The binder covered a stretch of β-strand, its neighbouring loops and the end of a helix on a DUF5655 domain-containing protein from Mycobacteriaceae. It was an antibody Fv, made of a VH and a VL domain. Every structure and every change in binding described here came from computation, and none was measured.

The target sequence was: MTVVDDWQRTCSEFRIEEIWTGVFASGFGEVGDGRSFSFHTEQHRLVVDIYRPRLAGPVPHDEDVVARGSRHLFEIDVTDERSLAAAVRDVVSGLTR

The starting Fv was: VH: QVQLVQSGAEVKKPGSSVKVSCKASGGTGIFQVFSWVRQAPGQGLEWMGWILPYDGRTNYAQKFQGRVIITADESSNTAYMELNSLKSEDTAVYYCAKKEDDEDGYMVPLDLLDLDIWGQGTMVTVSS VL: DIVLTQTPLSLPVSLGDQASISCRSSQSVLEDDWLTNIHWYLQKPGQSPKLLIYKISDRASGVPDRFSGSGSGTDFTLKISRVEAEDLGVYFCSQVDEYLRITFGAGTKLELK

The predicted pose of the binder on its target:
Amino acid sequence: MTVVDDWQRTCSEFRIEEIWTGVFASGFGEVGDGRSFSFHTEQHRLVVDIYRPRLAGPVPHDEDVVARGSRHLFEIDVTDERSLAAAVRDVVSGLTR
Amino acid sequence: QVQLVQSGAEVKKPGSSVKVSCKASGGTGIFQVFSWVRQAPGQGLEWMGWILPYDGRTNYAQKFQGRVIITADESSNTAYMELNSLKSEDTAVYYCAKKEDDEDGYMVPLDLLDLDIWGQGTMVTVSS
Amino acid sequence: DIVLTQTPLSLPVSLGDQASISCRSSQSVLEDDWLTNIHWYLQKPGQSPKLLIYKISDRASGVPDRFSGSGSGTDFTLKISRVEAEDLGVYFCSQVDEYLRITFGAGTKLELK
């Protein structure tokens, strides 16, 4: 039996739970440390909100936002799921370092 | 190199209001958070509130809730702090301060709020 | 609001001494485990505060390596390995609470004996 299996059990991973591509792209997911996020496109930008862990209700409110970031879309193909997901991951990573 | 430049010193009577401005110059991102911190003579630092100009979200220390109004003009990169119903104990130096932007300049981690960049301070004296 | 308790409130030193300043947070780590960071500032006489250490132990740009931060949970320490004249002033810790409000400690005045 190895110790590696025990410590890996407690790690969470970044994941996008829902993603909708297009000109008005949006979605949400998990950072991996108990915080969730949502994203949407707005005025040629990808905007990402990071929410506090353990939300009081099912819908996050403005006061639940603990980090916010954006990135200009001119080099991001929001109709391509992999391109959009990579951009979302990059913004979330920058906000949670 | 970002700099915060504040409006000049003010002398006010009790019961009046003061509005201090804070202009950011240099390559700053659109999600700049401006904090206001005051320091009475010989005393420590007292955080008053912050504003995120992108969407106008504000957050105030409970002590100042109802007396302080923080606003921003995103187009001029300027934040304002207005303190109403002034008393002599409001005599202090008022600082604006912000976190230095990440390399992208578009990230605002509101859960850290380390204040790397400080204005020069604005002395507000409240006396009769 | 959280409370940051700094000790000592005054720390008399000689130049070249090692100095140690403590900051204790009232913020519970059981429910606020994502808010475990603190920051340290120095305010020299007649100047605006200056960030020294952020995220517990990361030195801000231009801060000499004689400054170090450590700690976890609710207990944090700033150390100066060899005090220089330019280090004199008031040191403040700060922390963000679960409502994203900033609290400062009361300050520790580092001064010559």

Numbering runs sequentially along each chain. Binder residues are marked VH or VL, and unmarked residues belong to the target. Each trial was made from, and compared with, the best design so far, called the working design.

The first trial was VH Val108Ser with VL Asp33Leu. The valine, in CDR-H3, paired its backbone with Arg68, and the aspartate, in CDR-L1, formed a salt bridge with Arg54. Introducing these replacements sharply lowered the predicted affinity. No reliable bound arrangement emerged, so the cause was uncertain, although serine favors strand geometry less than valine does.

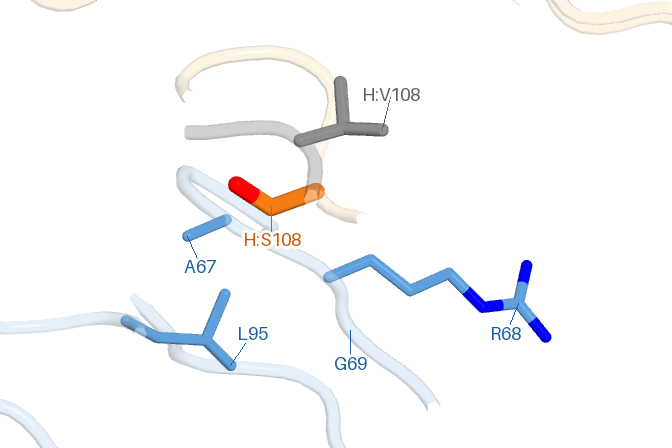
VH Val108Ser is shown near Ala67, Arg68 and Gly69, with the old side chain gray, the new one orange and target residues blue. Only one of the repeated predictions is pictured each time, with dashes for its possible hydrogen bonds; the text goes by what most predictions agree on, which may be fewer bonds.

Next came VH Phe31Tyr with VL Asp33Met, changing a CDR-H1 ring that lay against Arg68, Gly69 and Ser70, along with the same salt-bridging aspartate. For this pair, predicted binding was about steady, and the starting design stayed. The tyrosine still covered Arg68 and Gly69, while the methionine found no lasting partner. That salt bridge seemed dispensable, which cast suspicion on the valine replacement in the first trial.

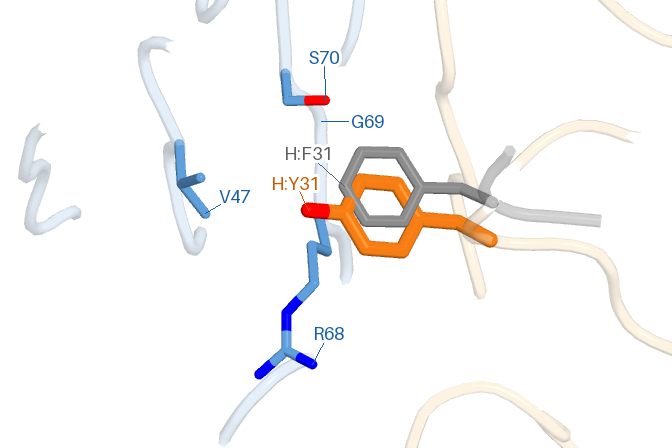
VH Phe31Tyr is shown beside Arg68, Gly69 and Ser70.

VH Pro109Lys/Asp111Ser changed CDR-H3. The proline only grazed Val66, Ala67 and Leu95, whereas the aspartate had a salt bridge to Arg35 and a backbone bond to Val66. The computed effect was highly favorable, and this became the working design. The lysine lay against Leu95 and hydrogen-bonded to the backbone of Gly94 and Arg97, while the serine merely brushed Val66. Helix ends expose carbonyl oxygens that suit a positive side chain, which may explain the gain, though neither replacement was tested alone.

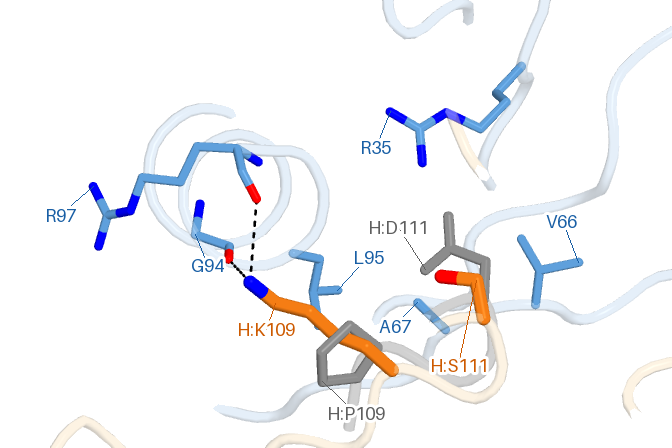
VH Pro109Lys/Asp111Ser is shown with Arg35, Val66, Gly94, Leu95 and Arg97.

VH Met107Phe came with VL Trp34Leu. The methionine rested on Gly94 and Leu95, and the CDR-L1 tryptophan spanned Arg35, Arg52, Pro53 and Val66. Against the working design, the predicted outcome was a loss. The phenylalanine added Gly69 and Val91 to its contacts, but the leucine kept only Arg35, and a salt bridge from VL Asp32 to Arg54 disappeared. Leucine was probably too small to stand in for the indole ring.

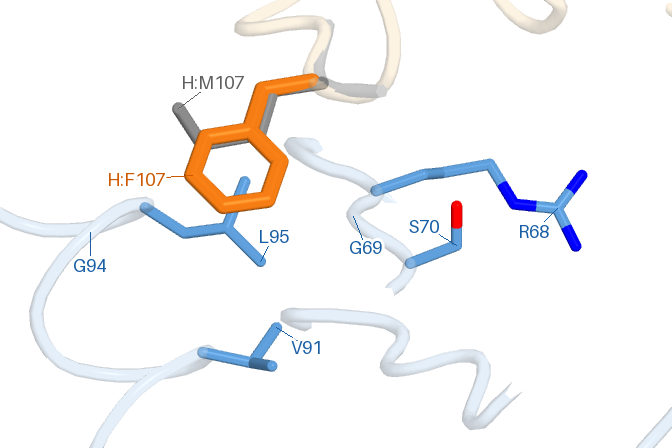
VH Met107Phe is shown among Gly69, Val91, Gly94 and Leu95.

VL Glu31Asp/Trp34Gly shortened a glutamate that skimmed Arg54 and removed the tryptophan side chain altogether. Under these replacements, the modelled interface became much weaker. Neither new residue held a contact, the VL Asp32 salt bridge broke, and VL Leu100 left Val66. The ring appeared to support its neighbours' contacts as well as its own.

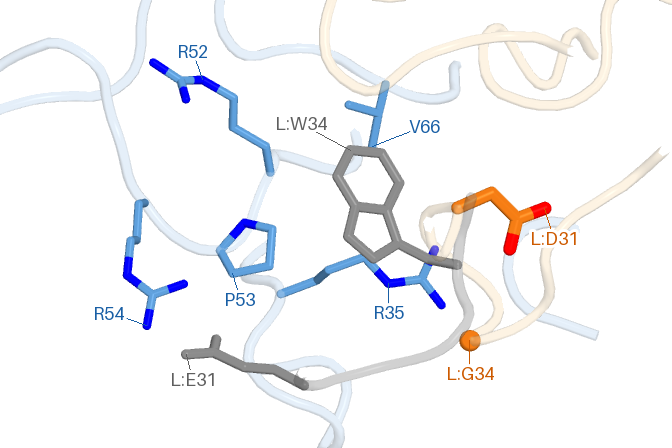
VL Glu31Asp/Trp34Gly is shown facing Arg35, Arg52, Pro53, Arg54 and Val66.

VH Leu110Met and VL Leu100Phe, the latter in CDR-L3, altered two leucines that converged on Val66. The VH leucine also paired with its backbone. Introducing them greatly reduced the expected affinity. With no dependable model of the complex, I could only infer that greasiness was insufficient here and that shape mattered too.

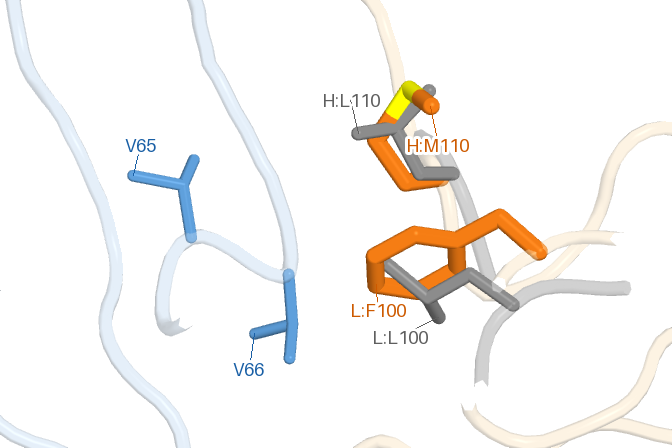
VH Leu110Met and VL Leu100Phe are shown around Val65 and Val66.

VL Glu31Gln/Trp34Gln revisited the glutamate near Arg54 and the tryptophan over Arg35, Arg52, Pro53 and Val66. For this variant, predicted binding was lower. VL Gln31 had no stable contact, VL Gln34 just reached the target's Asp33, and the Arg54 salt bridge was lost again. A flexible amide seemed a poor substitute for a broad ring lying against arginines and proline.

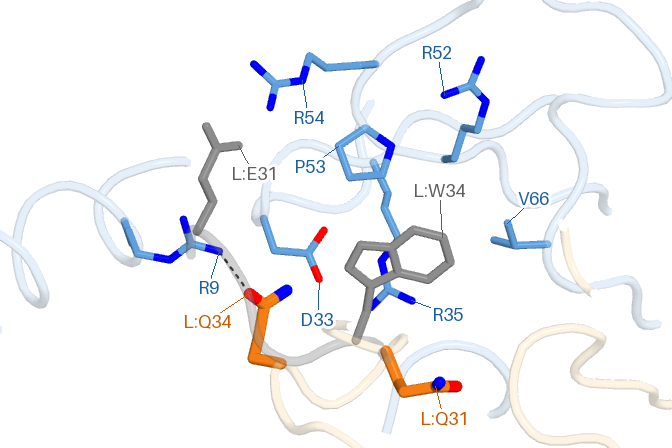
VL Glu31Gln/Trp34Gln is shown near the target's Asp33, Arg35, Arg52, Pro53 and Arg54.

VH Phe31Tyr/Tyr106Thr changed the ring over Arg68, Gly69 and Ser70, and a tyrosine that leaned on Arg45 while pairing its backbone with Ser70. The predicted effect was favorable, and both replacements entered the working design. VH Tyr31 kept the packing and hydrogen-bonded to Ser70. VH Thr106 gave up Arg45 but retained the pairing and added a bond to the Ser70 backbone. The hydroxyls may have helped, although VH Phe31Tyr had brought no gain with its earlier partner.

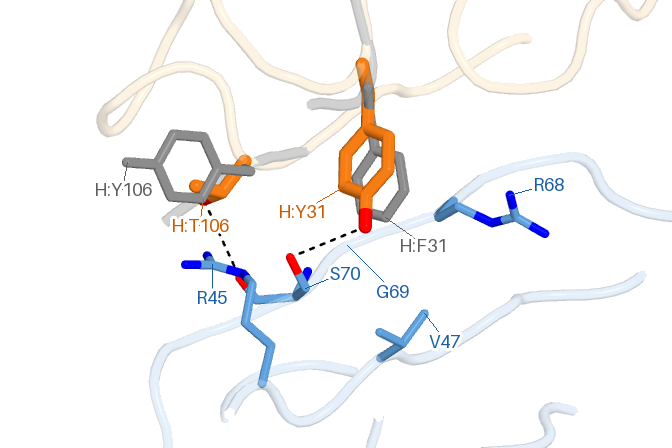
VH Phe31Tyr/Tyr106Thr is shown beside Arg45, Arg68, Gly69 and Ser70.

VH Tyr31Asp/Arg57Tyr replaced that new tyrosine and a CDR-H2 arginine bonded to the backbone of Asp62, Glu63 and Val65. Relative to the working design, the computed outcome was a heavy loss. The aspartate made no lasting contact, and VH Tyr57 scarcely reached Asp62 and Glu63. Losing both a ring over the strand and a positive charge at an acidic patch was the likely cost.

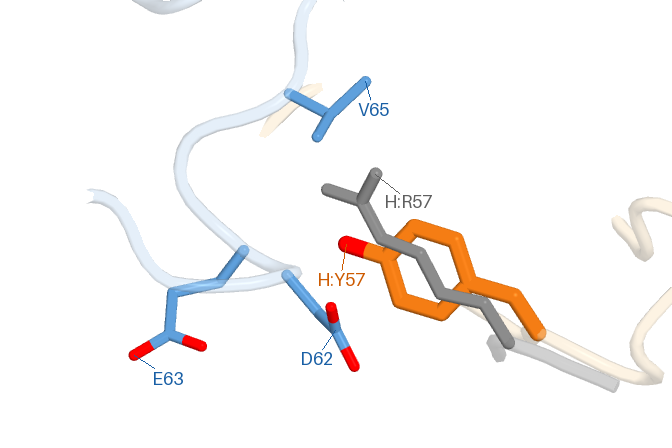
VH Arg57Tyr is shown opposite Asp62, Glu63 and Val65.

VH Arg57Phe/Thr106Ile changed the same arginine and the threonine bonded to Ser70. Under this pair, the predicted interface became far weaker. The phenylalanine rested on Asp62 without any of the arginine's hydrogen bonds, and the isoleucine kept only the backbone pairing. An aromatic ring again seemed ill suited to a patch of carbonyls and acids.

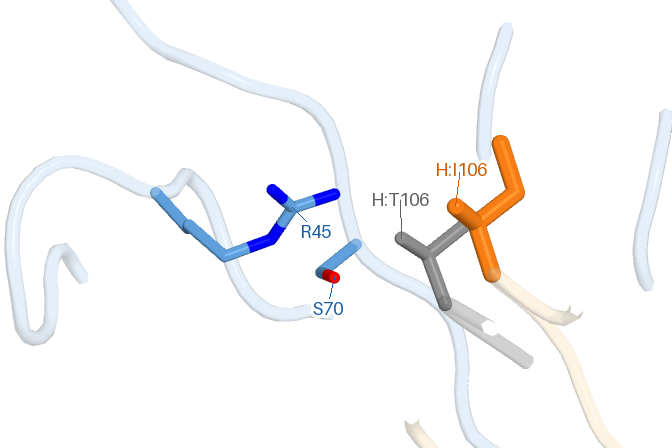
VH Thr106Ile is shown next to Arg45 and Ser70.

VH Met107Glu/Lys109Asp put acids in place of the methionine on Gly94 and Leu95 and the lysine bonded to Gly94 and Arg97. Introducing them lowered the predicted affinity. The glutamate preserved the methionine's packing, but the aspartate settled against Ala67 and lost the hydrogen bonds. This made chemical sense, since a carboxylate cannot donate to carbonyl oxygens.

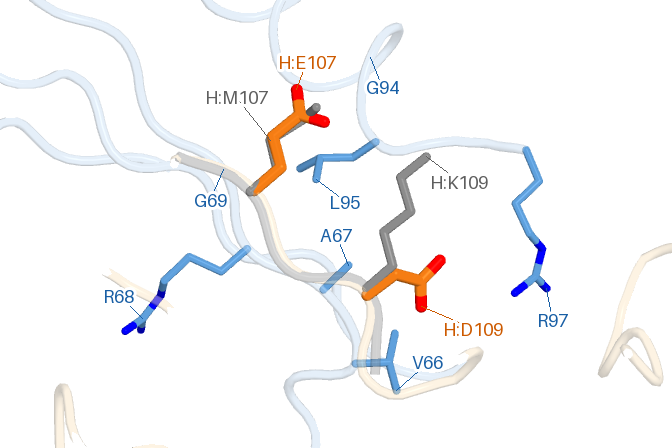
VH Met107Glu/Lys109Asp is shown with Ala67, Gly94, Leu95 and Arg97.

VL Leu30Ile/Leu100Lys altered one leucine at the fringe of Arg54 and another that pressed on Val66. For these replacements, computed binding was far lower. No trustworthy complex resulted, but forcing a charge against the nonpolar valine was a plausible cause.

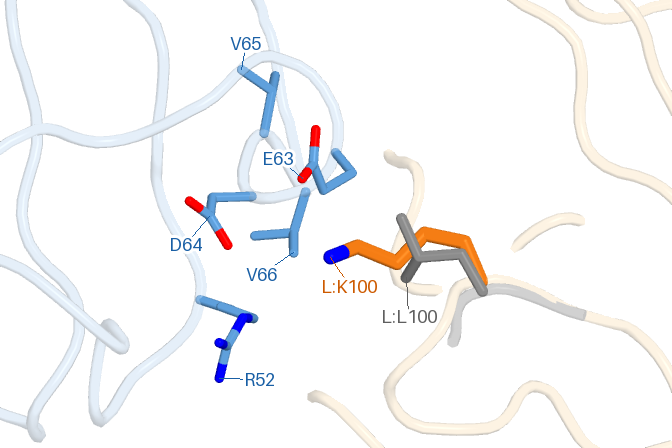
VL Leu100Lys, overlaid on the earlier design's pose, is shown near Arg52, Val65 and Val66.

VH Tyr31Phe with VL Trp34Gly removed the hydroxyl bonded to Ser70 and the ring spanning Arg35, Arg52, Pro53 and Val66. The predicted effect was strongly unfavorable. The phenylalanine kept its packing, though not the hydrogen bond, while the glycine held nothing. Given the earlier glycine result, the missing tryptophan was probably the larger problem.

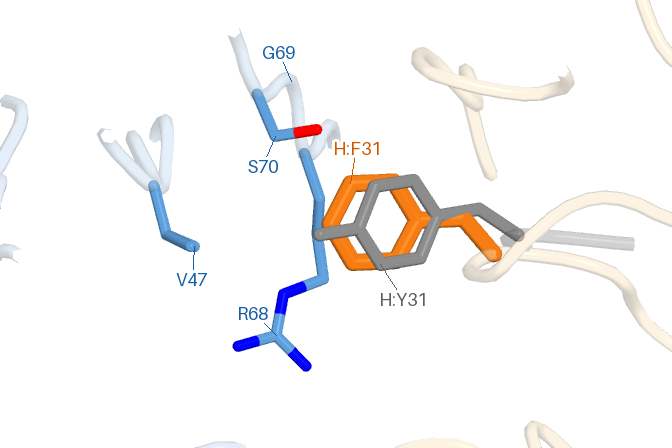
VH Tyr31Phe is shown over Arg68, Gly69 and Ser70.

VH Tyr54Lys/Ser111Tyr changed a CDR-H2 tyrosine that had hydrogen-bonded to Glu42 and the serine that brushed Val66. Compared with the working design, the predicted outcome was a gain, and both were carried forward. The lysine had no consistent partner, but VH Tyr111 covered Val66 and Ala67 and bonded to the Leu95 backbone. VL Lys55 also reached the Arg97 backbone. The new ring, bridging strand and helix, was the likelier contributor.

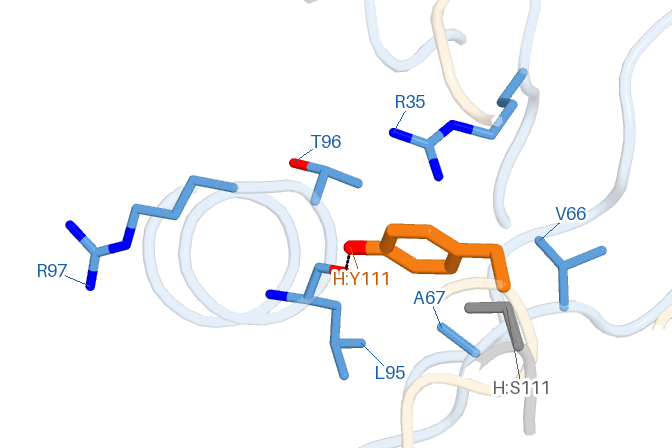
VH Ser111Tyr is shown among Val66, Ala67, Leu95 and Arg97.

VH Thr106Ser/Lys109Asn trimmed the threonine paired with Ser70 and the lysine reaching Gly94, Leu95 and Arg97. Under these replacements, the modelled interface became weaker. The serine kept the pairing, but the asparagine bonded only to the Leu95 backbone, and VH Tyr111 lost Ala67 and Leu95. A short, neutral donor apparently could not do the lysine's job.

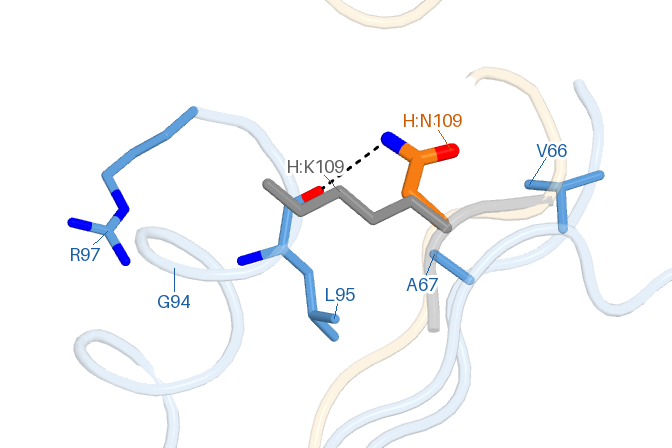
VH Lys109Asn is shown near Gly94, Leu95 and Arg97.

VH Arg57Lys/Thr106His changed the arginine bonded to Asp62, Glu63 and Val65, and the threonine paired with Ser70. Introducing them left the predicted affinity about the same, so the working design stood. The lysine bonded only to the Asp62 backbone, while the histidine kept the pairing and added packing and a hydrogen bond with Arg45. Either the retained positive charge sufficed, or the histidine offset a loss.

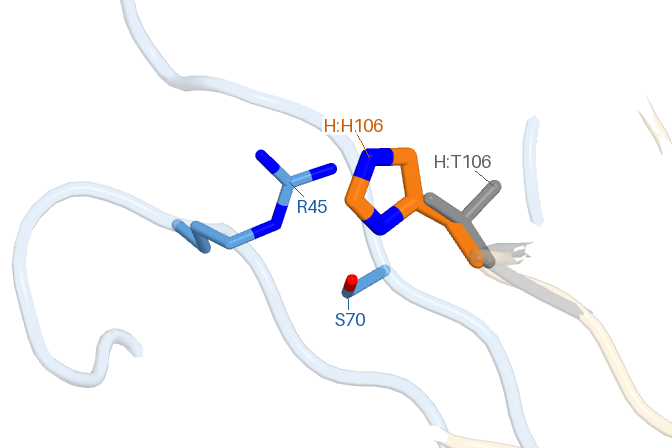
VH Thr106His is shown between Arg45 and Ser70.

VH Leu110Thr/Tyr111Glu replaced the leucine on Val66 and the tyrosine across Val66, Ala67 and Leu95. For this pair, expected binding was much lower. No convincing bound structure appeared, perhaps because the small polar and charged side chains could not cover this nonpolar patch.

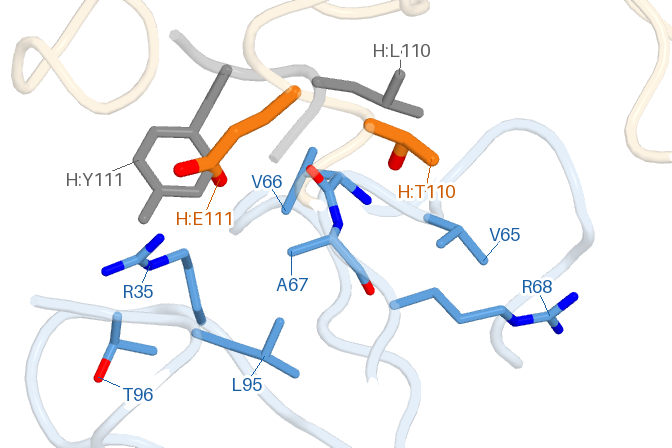
VH Leu110Thr/Tyr111Glu is shown with Val66, Ala67 and Leu95.

VH Tyr31Arg/Lys109Glu changed the ring on Arg68 and Gly69 and the lysine at the helix end. The computed effect was unfavorable. The arginine made no stable contact, the glutamate only skimmed its surroundings, and VH Thr106 lost its pairing with Ser70. Both new charges seemed misplaced, one near Arg68 and the other facing carbonyls.

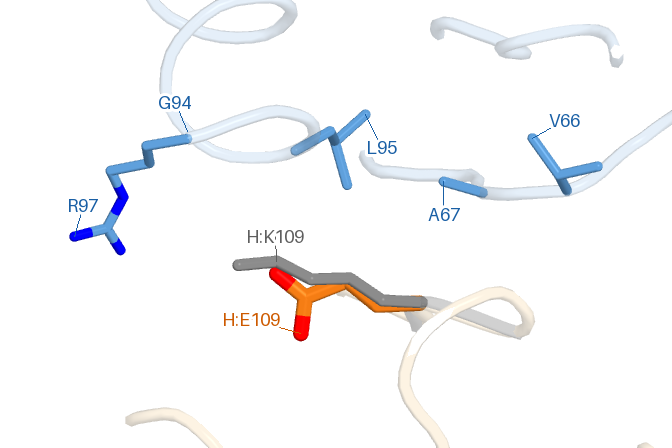
VH Lys109Glu is shown near Val66, Ala67, Gly94, Leu95 and Arg97.

The best design overall therefore carried VH Phe31Tyr/Tyr54Lys/Tyr106Thr/Pro109Lys/Asp111Tyr, with VL unchanged. It had a confidently modelled interface and was predicted to bind far better than the start.

Its sequence was: VH: QVQLVQSGAEVKKPGSSVKVSCKASGGTGIYQVFSWVRQAPGQGLEWMGWILPKDGRTNYAQKFQGRVIITADESSNTAYMELNSLKSEDTAVYYCAKKEDDEDGTMVKLYLLDLDIWGQGTMVTVSS VL: DIVLTQTPLSLPVSLGDQASISCRSSQSVLEDDWLTNIHWYLQKPGQSPKLLIYKISDRASGVPDRFSGSGSGTDFTLKISRVEAEDLGVYFCSQVDEYLRITFGAGTKLELK

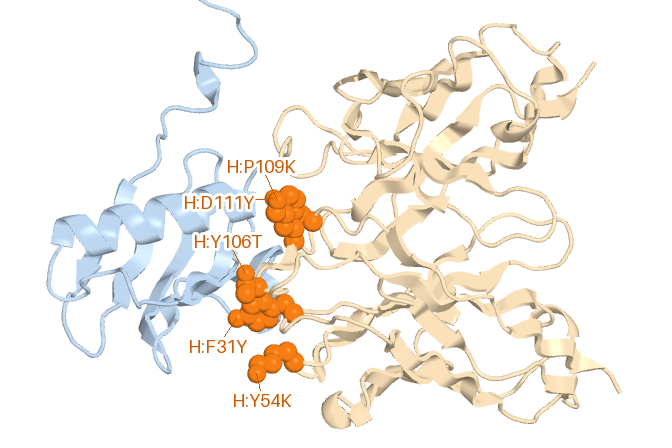
The whole final complex is shown with the target pale blue, the binder pale orange and side chains that differ from the start as orange spheres.

So what did this target want? Because replacements came in pairs, the preferences at single positions remained inferences. The predictions favored a CDR-H3 that paired its backbone with Ser70, Arg68 and Val66 through VH positions 106, 108 and 110. The first of these accommodated tyrosine, threonine or histidine, while the others were best left as valine and leucine. Around Val66, the models favored nonpolar cover from VH Leu110, VH Tyr111 and VL Leu100, with VH Met107 nearby on Leu95.

They also favored long, positive hydrogen-bond donors at VH 109, for the helix end, and at VH 57, for the backbone around Asp62. Aromatic rings suited VH 31, over Arg68 and Gly69, and VL 34, where tryptophan spanned Arg35, Arg52 and Pro53. VH Asp55 and VL Asp32 supplied salt bridges to Arg68 and Arg54, though neither was varied. The predictions argued against shrinking that tryptophan, disturbing the leucines on Val66, or placing an aromatic at VH 57, a charge at VH 31, or an acid or short amide at VH 109.